# Minibinder replacements against Moraxella phosphohistidine phosphatase

The target is phosphohistidine phosphatase from Moraxella.

Target sequence: MKLIFIRHGQAAAYCADDAGRDLTEFGQAQANQTATHLTERYSLDMIIASPFNRADQTAKILQNTATDKGQNPTFITLDSITPDDDPVVGVADIERIITSHYGHEHDKVIAVVCHMPIVARMVAYLDADGLPPPMFDLAEYRVMTADIIAQGLARQSERFSPVQP

Starting minibinder: MHIRRENGELYLELDEDEEDEEKFEELEKEVEEAFKEMEKVSEEAKEEIRKELKKRRKRSIYLDAEGGVYIWPR

The two are predicted to dock like this:
């Protein structure tokens, strides 16, 4: 099984309505570069996204890119992977969603689109090598390979970052 | 304890409670230096981070380049 963790692209300046901050035009271009690179290498089965506009928009660009290539990923919004949520809860919810849809299948490719710092903390929680939480670039993806989605049972195998501002 | 400063962003990962006064003072100085470069972060947000740091507890703190501040656990 592959979990592909993705940080959203560049978003508008911070405001009180943090969840409502949209991707910039540059952030949309970043998401498009990332989606193109990812879907050339992997056939997506599922996309799980934070409900925050910037993550949802990044994920929808990924979904559209995948669909244009003949993939048909299931799209799921998960509200426990927002920026300052508990990464242990986020991973548990991701595992529950995957098991509910696929049972114990080993060949699925799942994209997870969310934010710093939770994305880095989820990667570190899953990492078998005890590596510290990585600092994700905007719209960067990291591939984790695991037989079982649990603490310390995944390995990082690949990363990609689009052009940064 | 991990502190990273990259692309106008700040990531603090305090993976244990910090009891070493010298290490804590070094952390506070590095955070204050980072704040000087983060014009989009409000003074209210900077003060929130200072208060969270003084708890000397396991924390994840992130300041993005657009001024977003994220603290876990709160």
């Amino acid at each position: 099984m592959k979990l592909i963790f993705i940080r959203h692209g560049q978003a508008a300046a911070y405001c009180a309505d943090d969840a409502g901050r949209d991707l910039t035009e540059f952030g949309q271009a970043q998401a498009n570069q990332t989606a193109t690179h990812l879907t050339e290498r992997y056939s997506l089965d599922m996309i799980i996204a934070s409900p925050f506009n910037r993550a949802d928009q990044t994920a929808k660009i990924l979904q559209n890119t995948a669909t244009d290539k003949g993939q048909n990923p299931t799209f799921i919004t998960l509200d426990s992977i927002t920026p300052d949520d508990d990464p242990v809860v986020g991973v548990a919810d991701i595992e529950r969603i995957i098991t509910s849809h696929y049972g114990h299948e080993h060949d699925k490719v799942i994209a997870v689109v969310c934010h710093m710092p939770i994305v880095a903390r989820m990667v570190a929680y899953l990492d078998a090598d005890g590596l510290p939480p990585p600092m994700f670039d905007l719209a960067e993806y990291r591939v984790m390979t695991a037989d079982i989605i649990a603490q310390g049972l995944a390995r990082q195998s690949e990363r990609f970052s689009p052009v940064q501002p | 304890m991990h502190i990273r400063r990259e692309n106008g962003e700040l990531y603090l990962e305090l993976d244990e409670d910090e009891e070493d006064e010298e290490k804590f003072e070094e952390l506070e100085k590095e955070v204050e230096e980072a704040f000087k470069e983060m014009e989009k972060v409000s003074e209210e947000a900077k003060e929130e981070i200072r208060k969270e740091l003084k708890k000397r507890r396991k924390r994840s703190i992130y300041l993005d380049a657009e001024g977003g501040v994220y603290i876990w656990p709160r």

All structures, and every gain, loss or neutral effect described here, are computed rather than measured.

## The binder's loops and central strands

In silico, the N7Y/D64A variant of round 1 has far lower affinity than the reference, the best design so far and initially the starting one. In the reference, binder loop residue Asn7 only grazes target Asp137, while Asp64 on strand 3 forms a salt bridge with target Arg21. Alanine cannot keep that bridge, but the variant has no reliable pose and neither replacement is isolated.

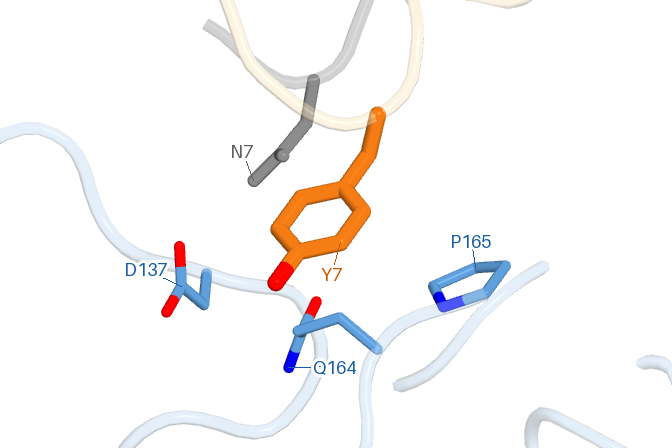
N7Y beside target Asp137, Gln164 and Pro165, with the old side chain gray, the new one orange and target residues blue. Only one of the repeated predictions is pictured each time, with dashes for its possible hydrogen bonds; some don't hold up in repeat predictions, and the text doesn't count them.

Should Y62N and E66D be made (round 2), predicted recognition deteriorates sharply. Binder Tyr62, on strand 3, hydrogen-bonds to target Arg7 and lies against Met116, Pro117 and Met135. Binder loop residue Glu66 touches target Ala13 and shares a backbone hydrogen bond with Tyr14. The variant's placement is uncertain, though small, polar asparagine seems a poor cover for that largely nonpolar patch.

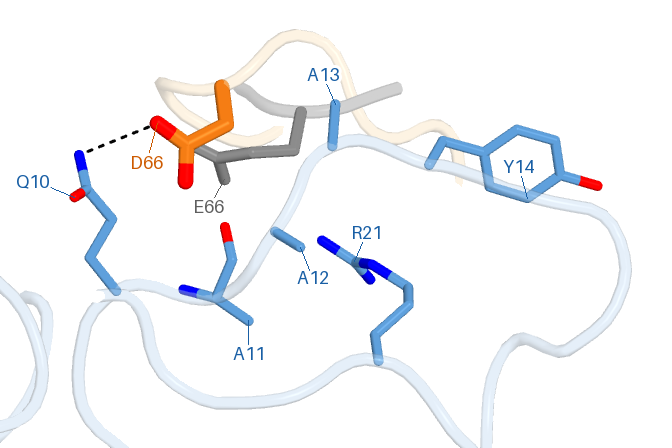
E66D with target Ala12, Ala13, Tyr14 and Arg21.

Carrying R4I and E66I (round 3), the binder is predicted to be severely impaired. On its strand 1, Ile4 settles against target Met135, which Arg4 only brushed. Binder Ile66 contacts target Ala13 and Arg21 but lacks the backbone bond to Tyr14. The pose shifts and binder Tyr11 leaves target Met116 and Pro117, losses that may outweigh the new contacts.

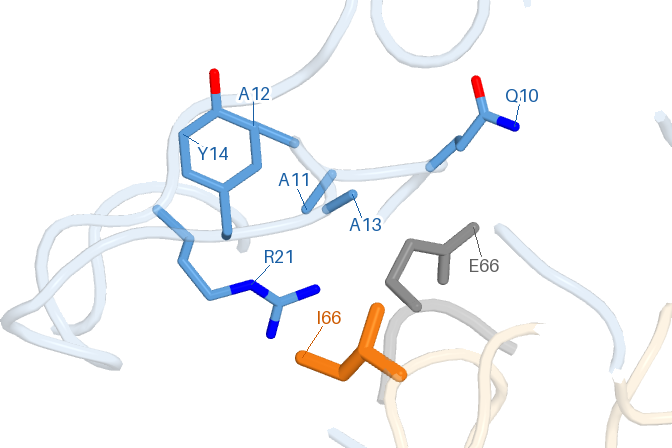
E66I with target Ala12, Ala13, Tyr14 and Arg21.

When E13V is introduced (round 4), modelled binding is greatly weakened. Binder Glu13, on strand 2, pairs with target Arg121 and rests on Pro133. No dependable pose remains, plausibly because valine has neither the charge nor the reach to engage the arginine.

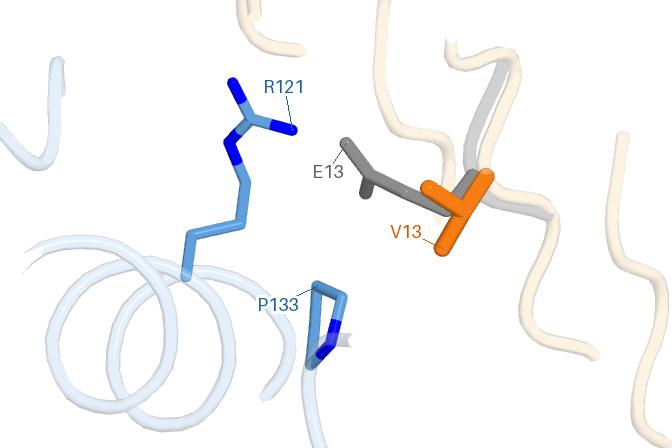
E13V, overlaid on the reference pose, with target Arg121 and Pro133.

In round 5, E9Y with E66L amounts to a large predicted loss. Binder Glu9, on strand 2, forms a salt bridge with target Arg7 that neutral tyrosine cannot reproduce. Leucine also alters the loop facing target Ala13 and Tyr14, and without a credible pose the effects cannot be separated.

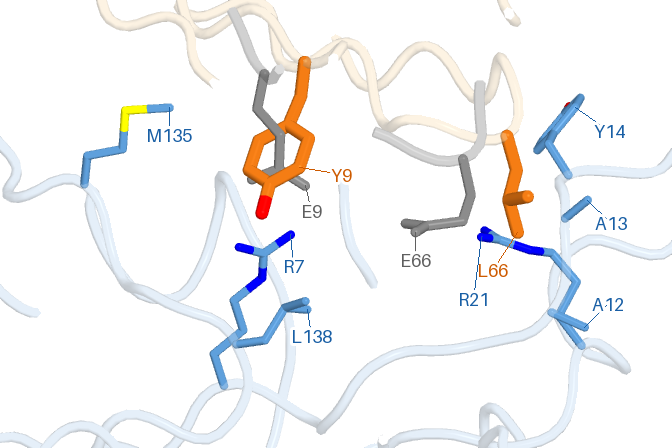
E9Y and E66L, overlaid on the reference pose, with target Arg7, Ala13 and Tyr14.

## The surface around target Met135

Following R4M and K58I (round 6), the computed complex is much less stable and has no well-defined pose. Binder Arg4 only skims target Pro133 to Met135, and Lys58, in a loop, has no lasting target contact. These contacts do not explain the result.

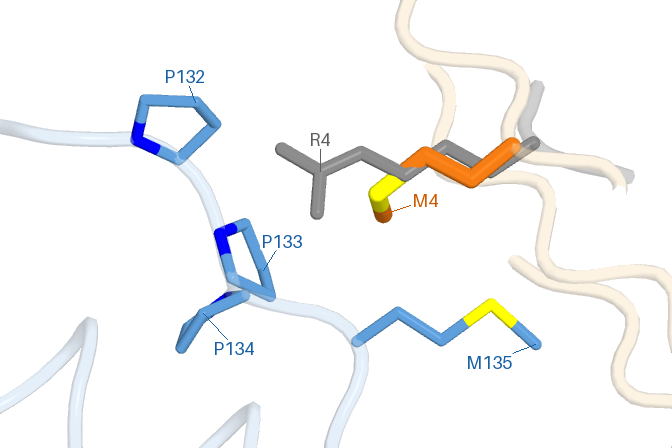
R4M with target Pro132, Pro133, Pro134 and Met135.

In silico, the affinity of the E6D/E9R variant (round 7) declines steeply, leaving its placement unresolved. Binder Glu6, on strand 1, lies against target Met135 near the like-charged Asp137, and aspartate retains that charge. Arginine at binder position 9 probably turns the attraction to target Arg7 into repulsion.

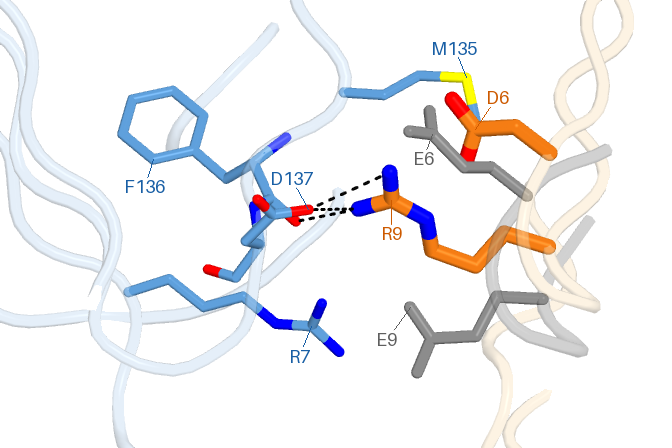
E6D and E9R with target Arg7, Met135 and Asp137.

Should Y11K be made (round 8), recognition is expected to deteriorate greatly. Binder Tyr11, on strand 2, covers target Met116, Pro117, Ala120, Pro133 and Met135. The variant cannot be placed with confidence, consistent with the cost of burying a charge on this hydrophobic surface.

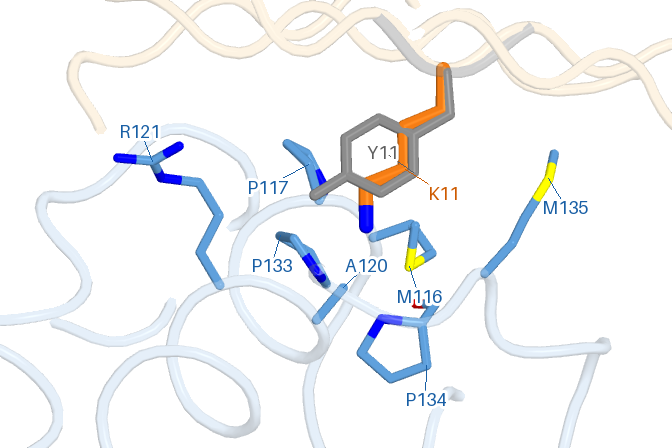
Y11K, overlaid on the reference pose, with target Met116, Pro117, Ala120, Pro133 and Met135.

Carrying R4Q and E6S (round 9), the binder is improved in predicted binding and becomes the reference. Binder Gln4 rests on target Met135 more fully than arginine did, while Ser6 keeps its Met135 contact without placing a negative charge near Asp137. Either change could account for the gain. Binder Asn7 also reaches target Gln164, although Glu13 loses its bridge to target Arg121 and Tyr11 loses Pro117 and Ala120.

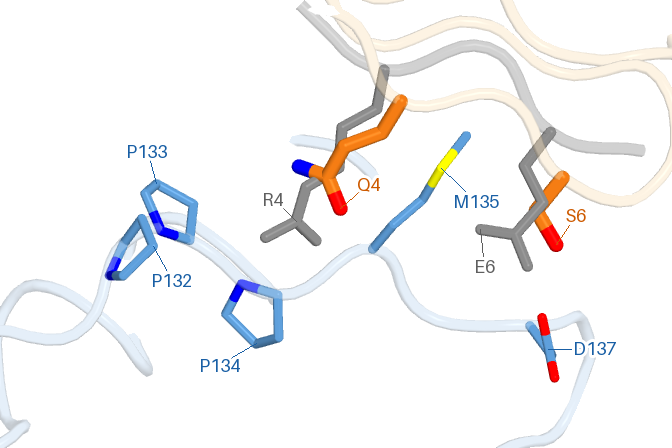
R4Q and E6S with target Pro133, Met135 and Asp137.

## The basic residues and hydrophobic center of the site

When E9V and E66R are introduced into this reference (round 10), computed binding is much weakened and no trustworthy pose emerges. Valine removes the binder's charge partner for target Arg7. Arginine, in the loop bonded to target Tyr14, may also be repelled by nearby target Arg21.

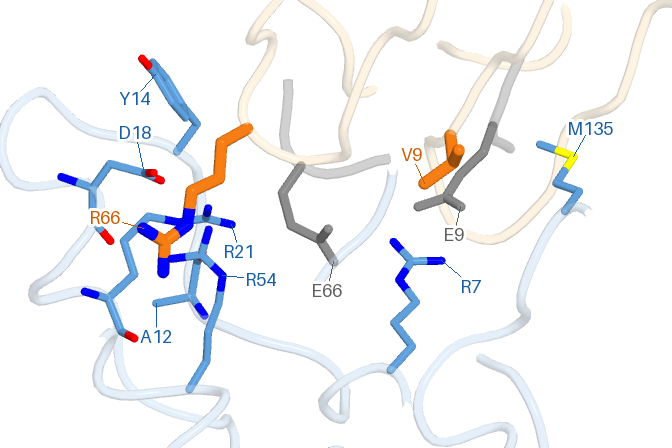
E9V and E66R, overlaid on the reference pose, with target Arg7, Tyr14 and Arg21.

Q4W with E13V (round 11) registers as a large predicted loss. Binder Trp4 contacts target Met135 as glutamine did, and Val13, like Glu13 in this reference, only grazes Pro132 and Pro133. Some contacts form elsewhere, but binder Asn7 loses target Asp137 and Gln164. The contacts give no clear account of so large a decline.

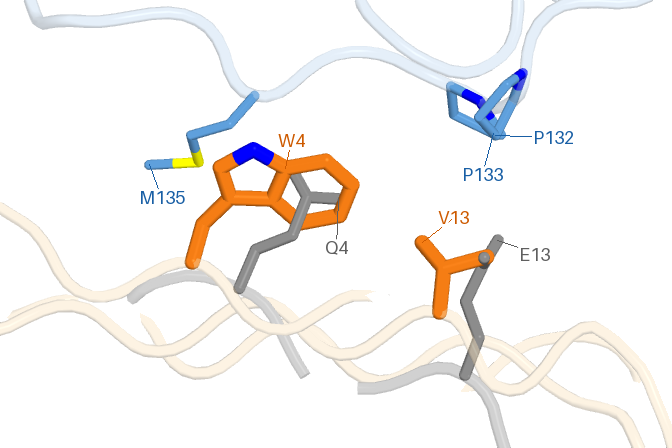
Q4W and E13V with target Pro132, Pro133 and Met135.

Following Y11M (round 12), the modelled complex is about equally stable, and the reference keeps tyrosine. Binder Met11 covers the same target residues, Met116, Pro133 and Met135. Together with the lysine result, this suggests that nonpolar bulk matters more here than the ring itself.

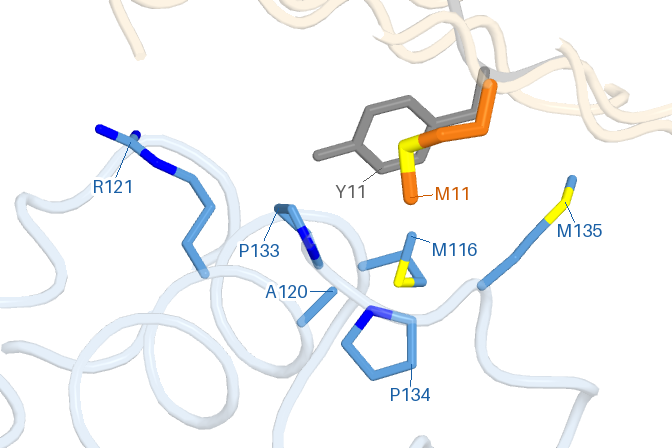
Y11M with target Met116, Pro133 and Met135.

In silico, the affinity of the Y62F variant (round 13) improves, making it the new reference. Binder Phe62 gives up the hydrogen bond to target Arg7 but lies against that residue and retains Met116 and Pro117. Binder Tyr11 regains target Ala120, Glu13 recovers its bridge to Arg121, and Ser60 hydrogen-bonds to the same arginine. Removing the hydroxyl may let the sheet sit more closely.

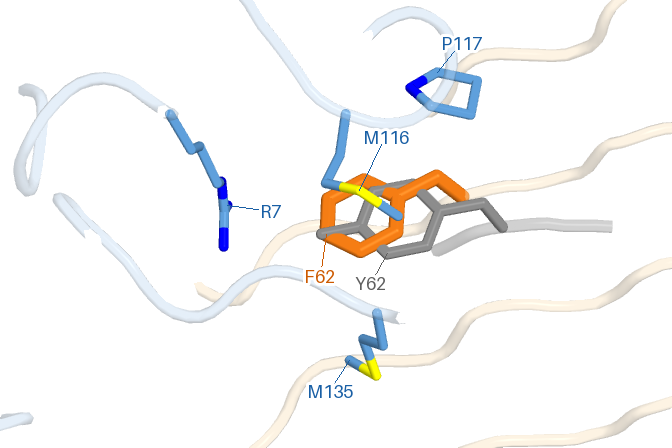
Y62F with target Arg7, Met116, Pro117 and Met135.

Should E13Y and F62L be made (round 14), predicted recognition deteriorates sharply. Binder Tyr13 lies on target Pro132 and Pro133 but forfeits the Arg121 bridge. Binder Leu62 retains target Met116 and Pro117 but no longer reaches Arg7. Each replacement gives up an arginine contact, so both may contribute.

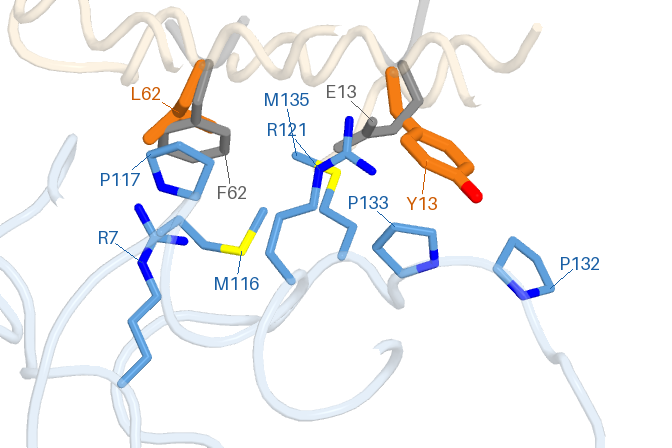
E13Y and F62L with target Arg7, Met116, Pro117, Arg121 and Pro133.

Carrying Y11M and R57I (round 15), the binder is impaired in computed binding. Binder Met11 keeps target Pro133 and Met135 but loses Met116, Pro117 and Ala120, and the bonds from binder Glu13 and Ser60 to target Arg121 disappear. Binder loop position 57 has no persistent target contact with either side chain. Methionine may fit less well alongside Phe62, though an indirect effect of R57I remains possible.

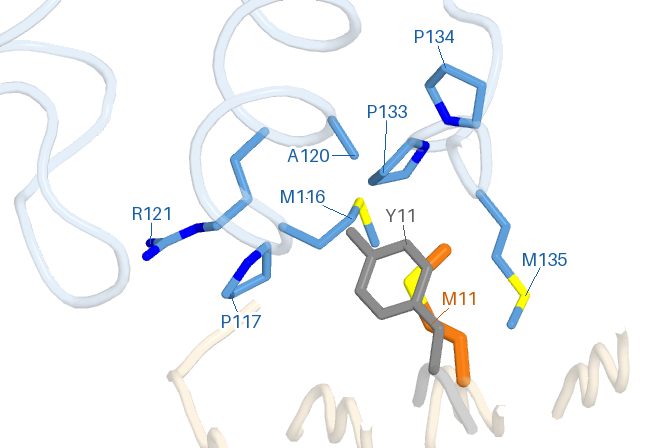
Y11M with target Met116, Pro117, Ala120, Pro133 and Met135.

## The edge at target Ala12 to Tyr14

When E13V and E66D are introduced (round 16), modelled binding is greatly weakened. Binder Val13 loses hold of target Arg121 and Pro133. Binder Asp66 gains a salt bridge to target Arg21 but abandons Ala12, Ala13 and the Tyr14 backbone bond. The new bridge apparently cannot offset these losses.

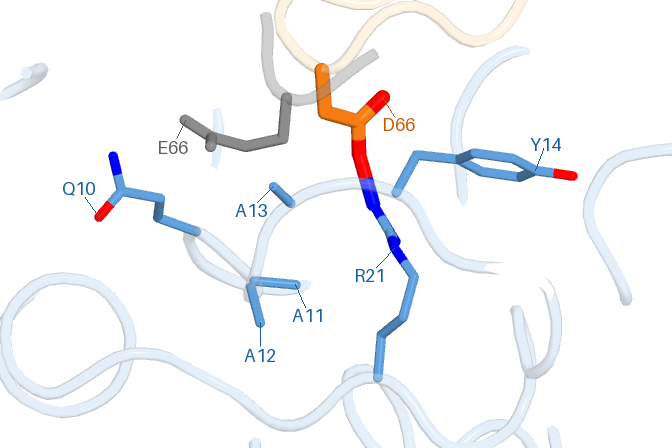
E66D with target Ala12, Ala13, Tyr14 and Arg21.

E66D alone (round 17) is a predicted loss, though a milder one. Binder Asp66 keeps target Ala13 and the Tyr14 backbone bond and bridges to Arg21, but loses Ala12. Glutamate's extra length seems to suit this edge better than an added ion pair. The comparison also suggests that E13V deepens the decline in round 16.

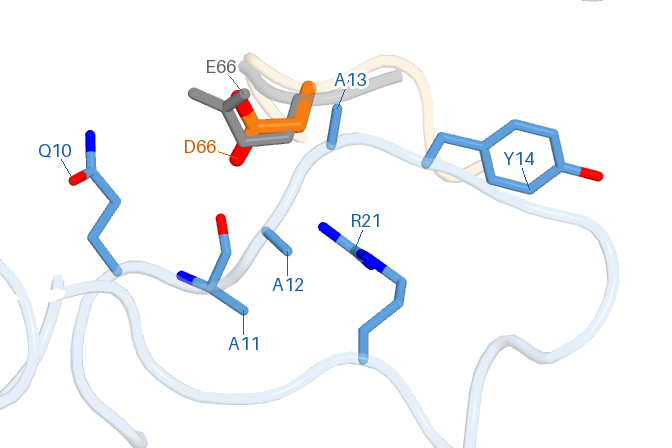
E66D alone with target Ala12, Ala13, Tyr14 and Arg21.

## The resulting interface

The best design is the round 13 variant, carrying R4Q, E6S and Y62F. Its interface is confidently modelled, and its predicted binding is far better than that of the starting design.

Final minibinder: MHIQRSNGELYLELDEDEEDEEKFEELEKEVEEAFKEMEKVSEEAKEEIRKELKKRRKRSIFLDAEGGVYIWPR

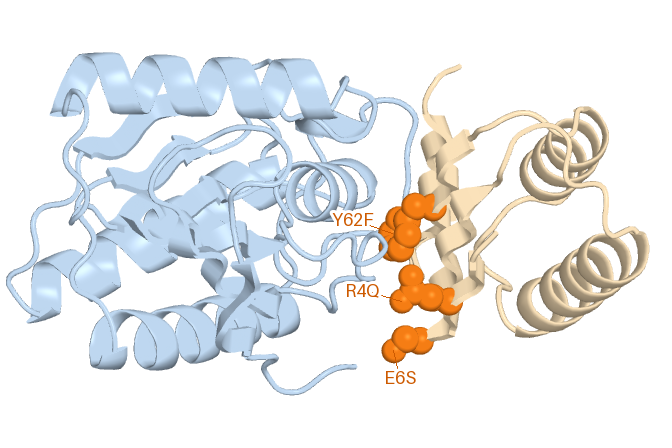
The whole final complex, with the target pale blue, the binder pale orange and side chains that differ from the start as orange spheres.

The predictions favor a hydrophobic center bordered by partners for the target's arginines. Binder position 11 needs a large nonpolar side chain, with tyrosine covering target Met116, Pro117, Ala120, Pro133 and Met135. Position 62 does best with phenylalanine against target Arg7, Met116 and Pro117. Around them, binder Glu9, Glu13 and Asp64 pair with target Arg7, Arg121 and Arg21, respectively, although only Glu13 is tested alone. Binder Glu66 suits the edge at target Ala12 to Tyr14.

Near target Met135, the favored combination is neutral and polar: binder Gln4, which hydrogen-bonds to the target backbone, and Ser6, which spares Asp137 a like charge. Binder Tyr70 hydrogen-bonds to target Asp18, Arg21 and Arg54, and Trp72 covers Asp84 to Pro87, but neither is varied, so their requirements remain untested.

The predictions argue against burying a charge at binder position 11, removing the acids that face target arginines, or shortening Glu66. They also caution against assuming that an added salt bridge or hydrogen bond is worth more than close packing.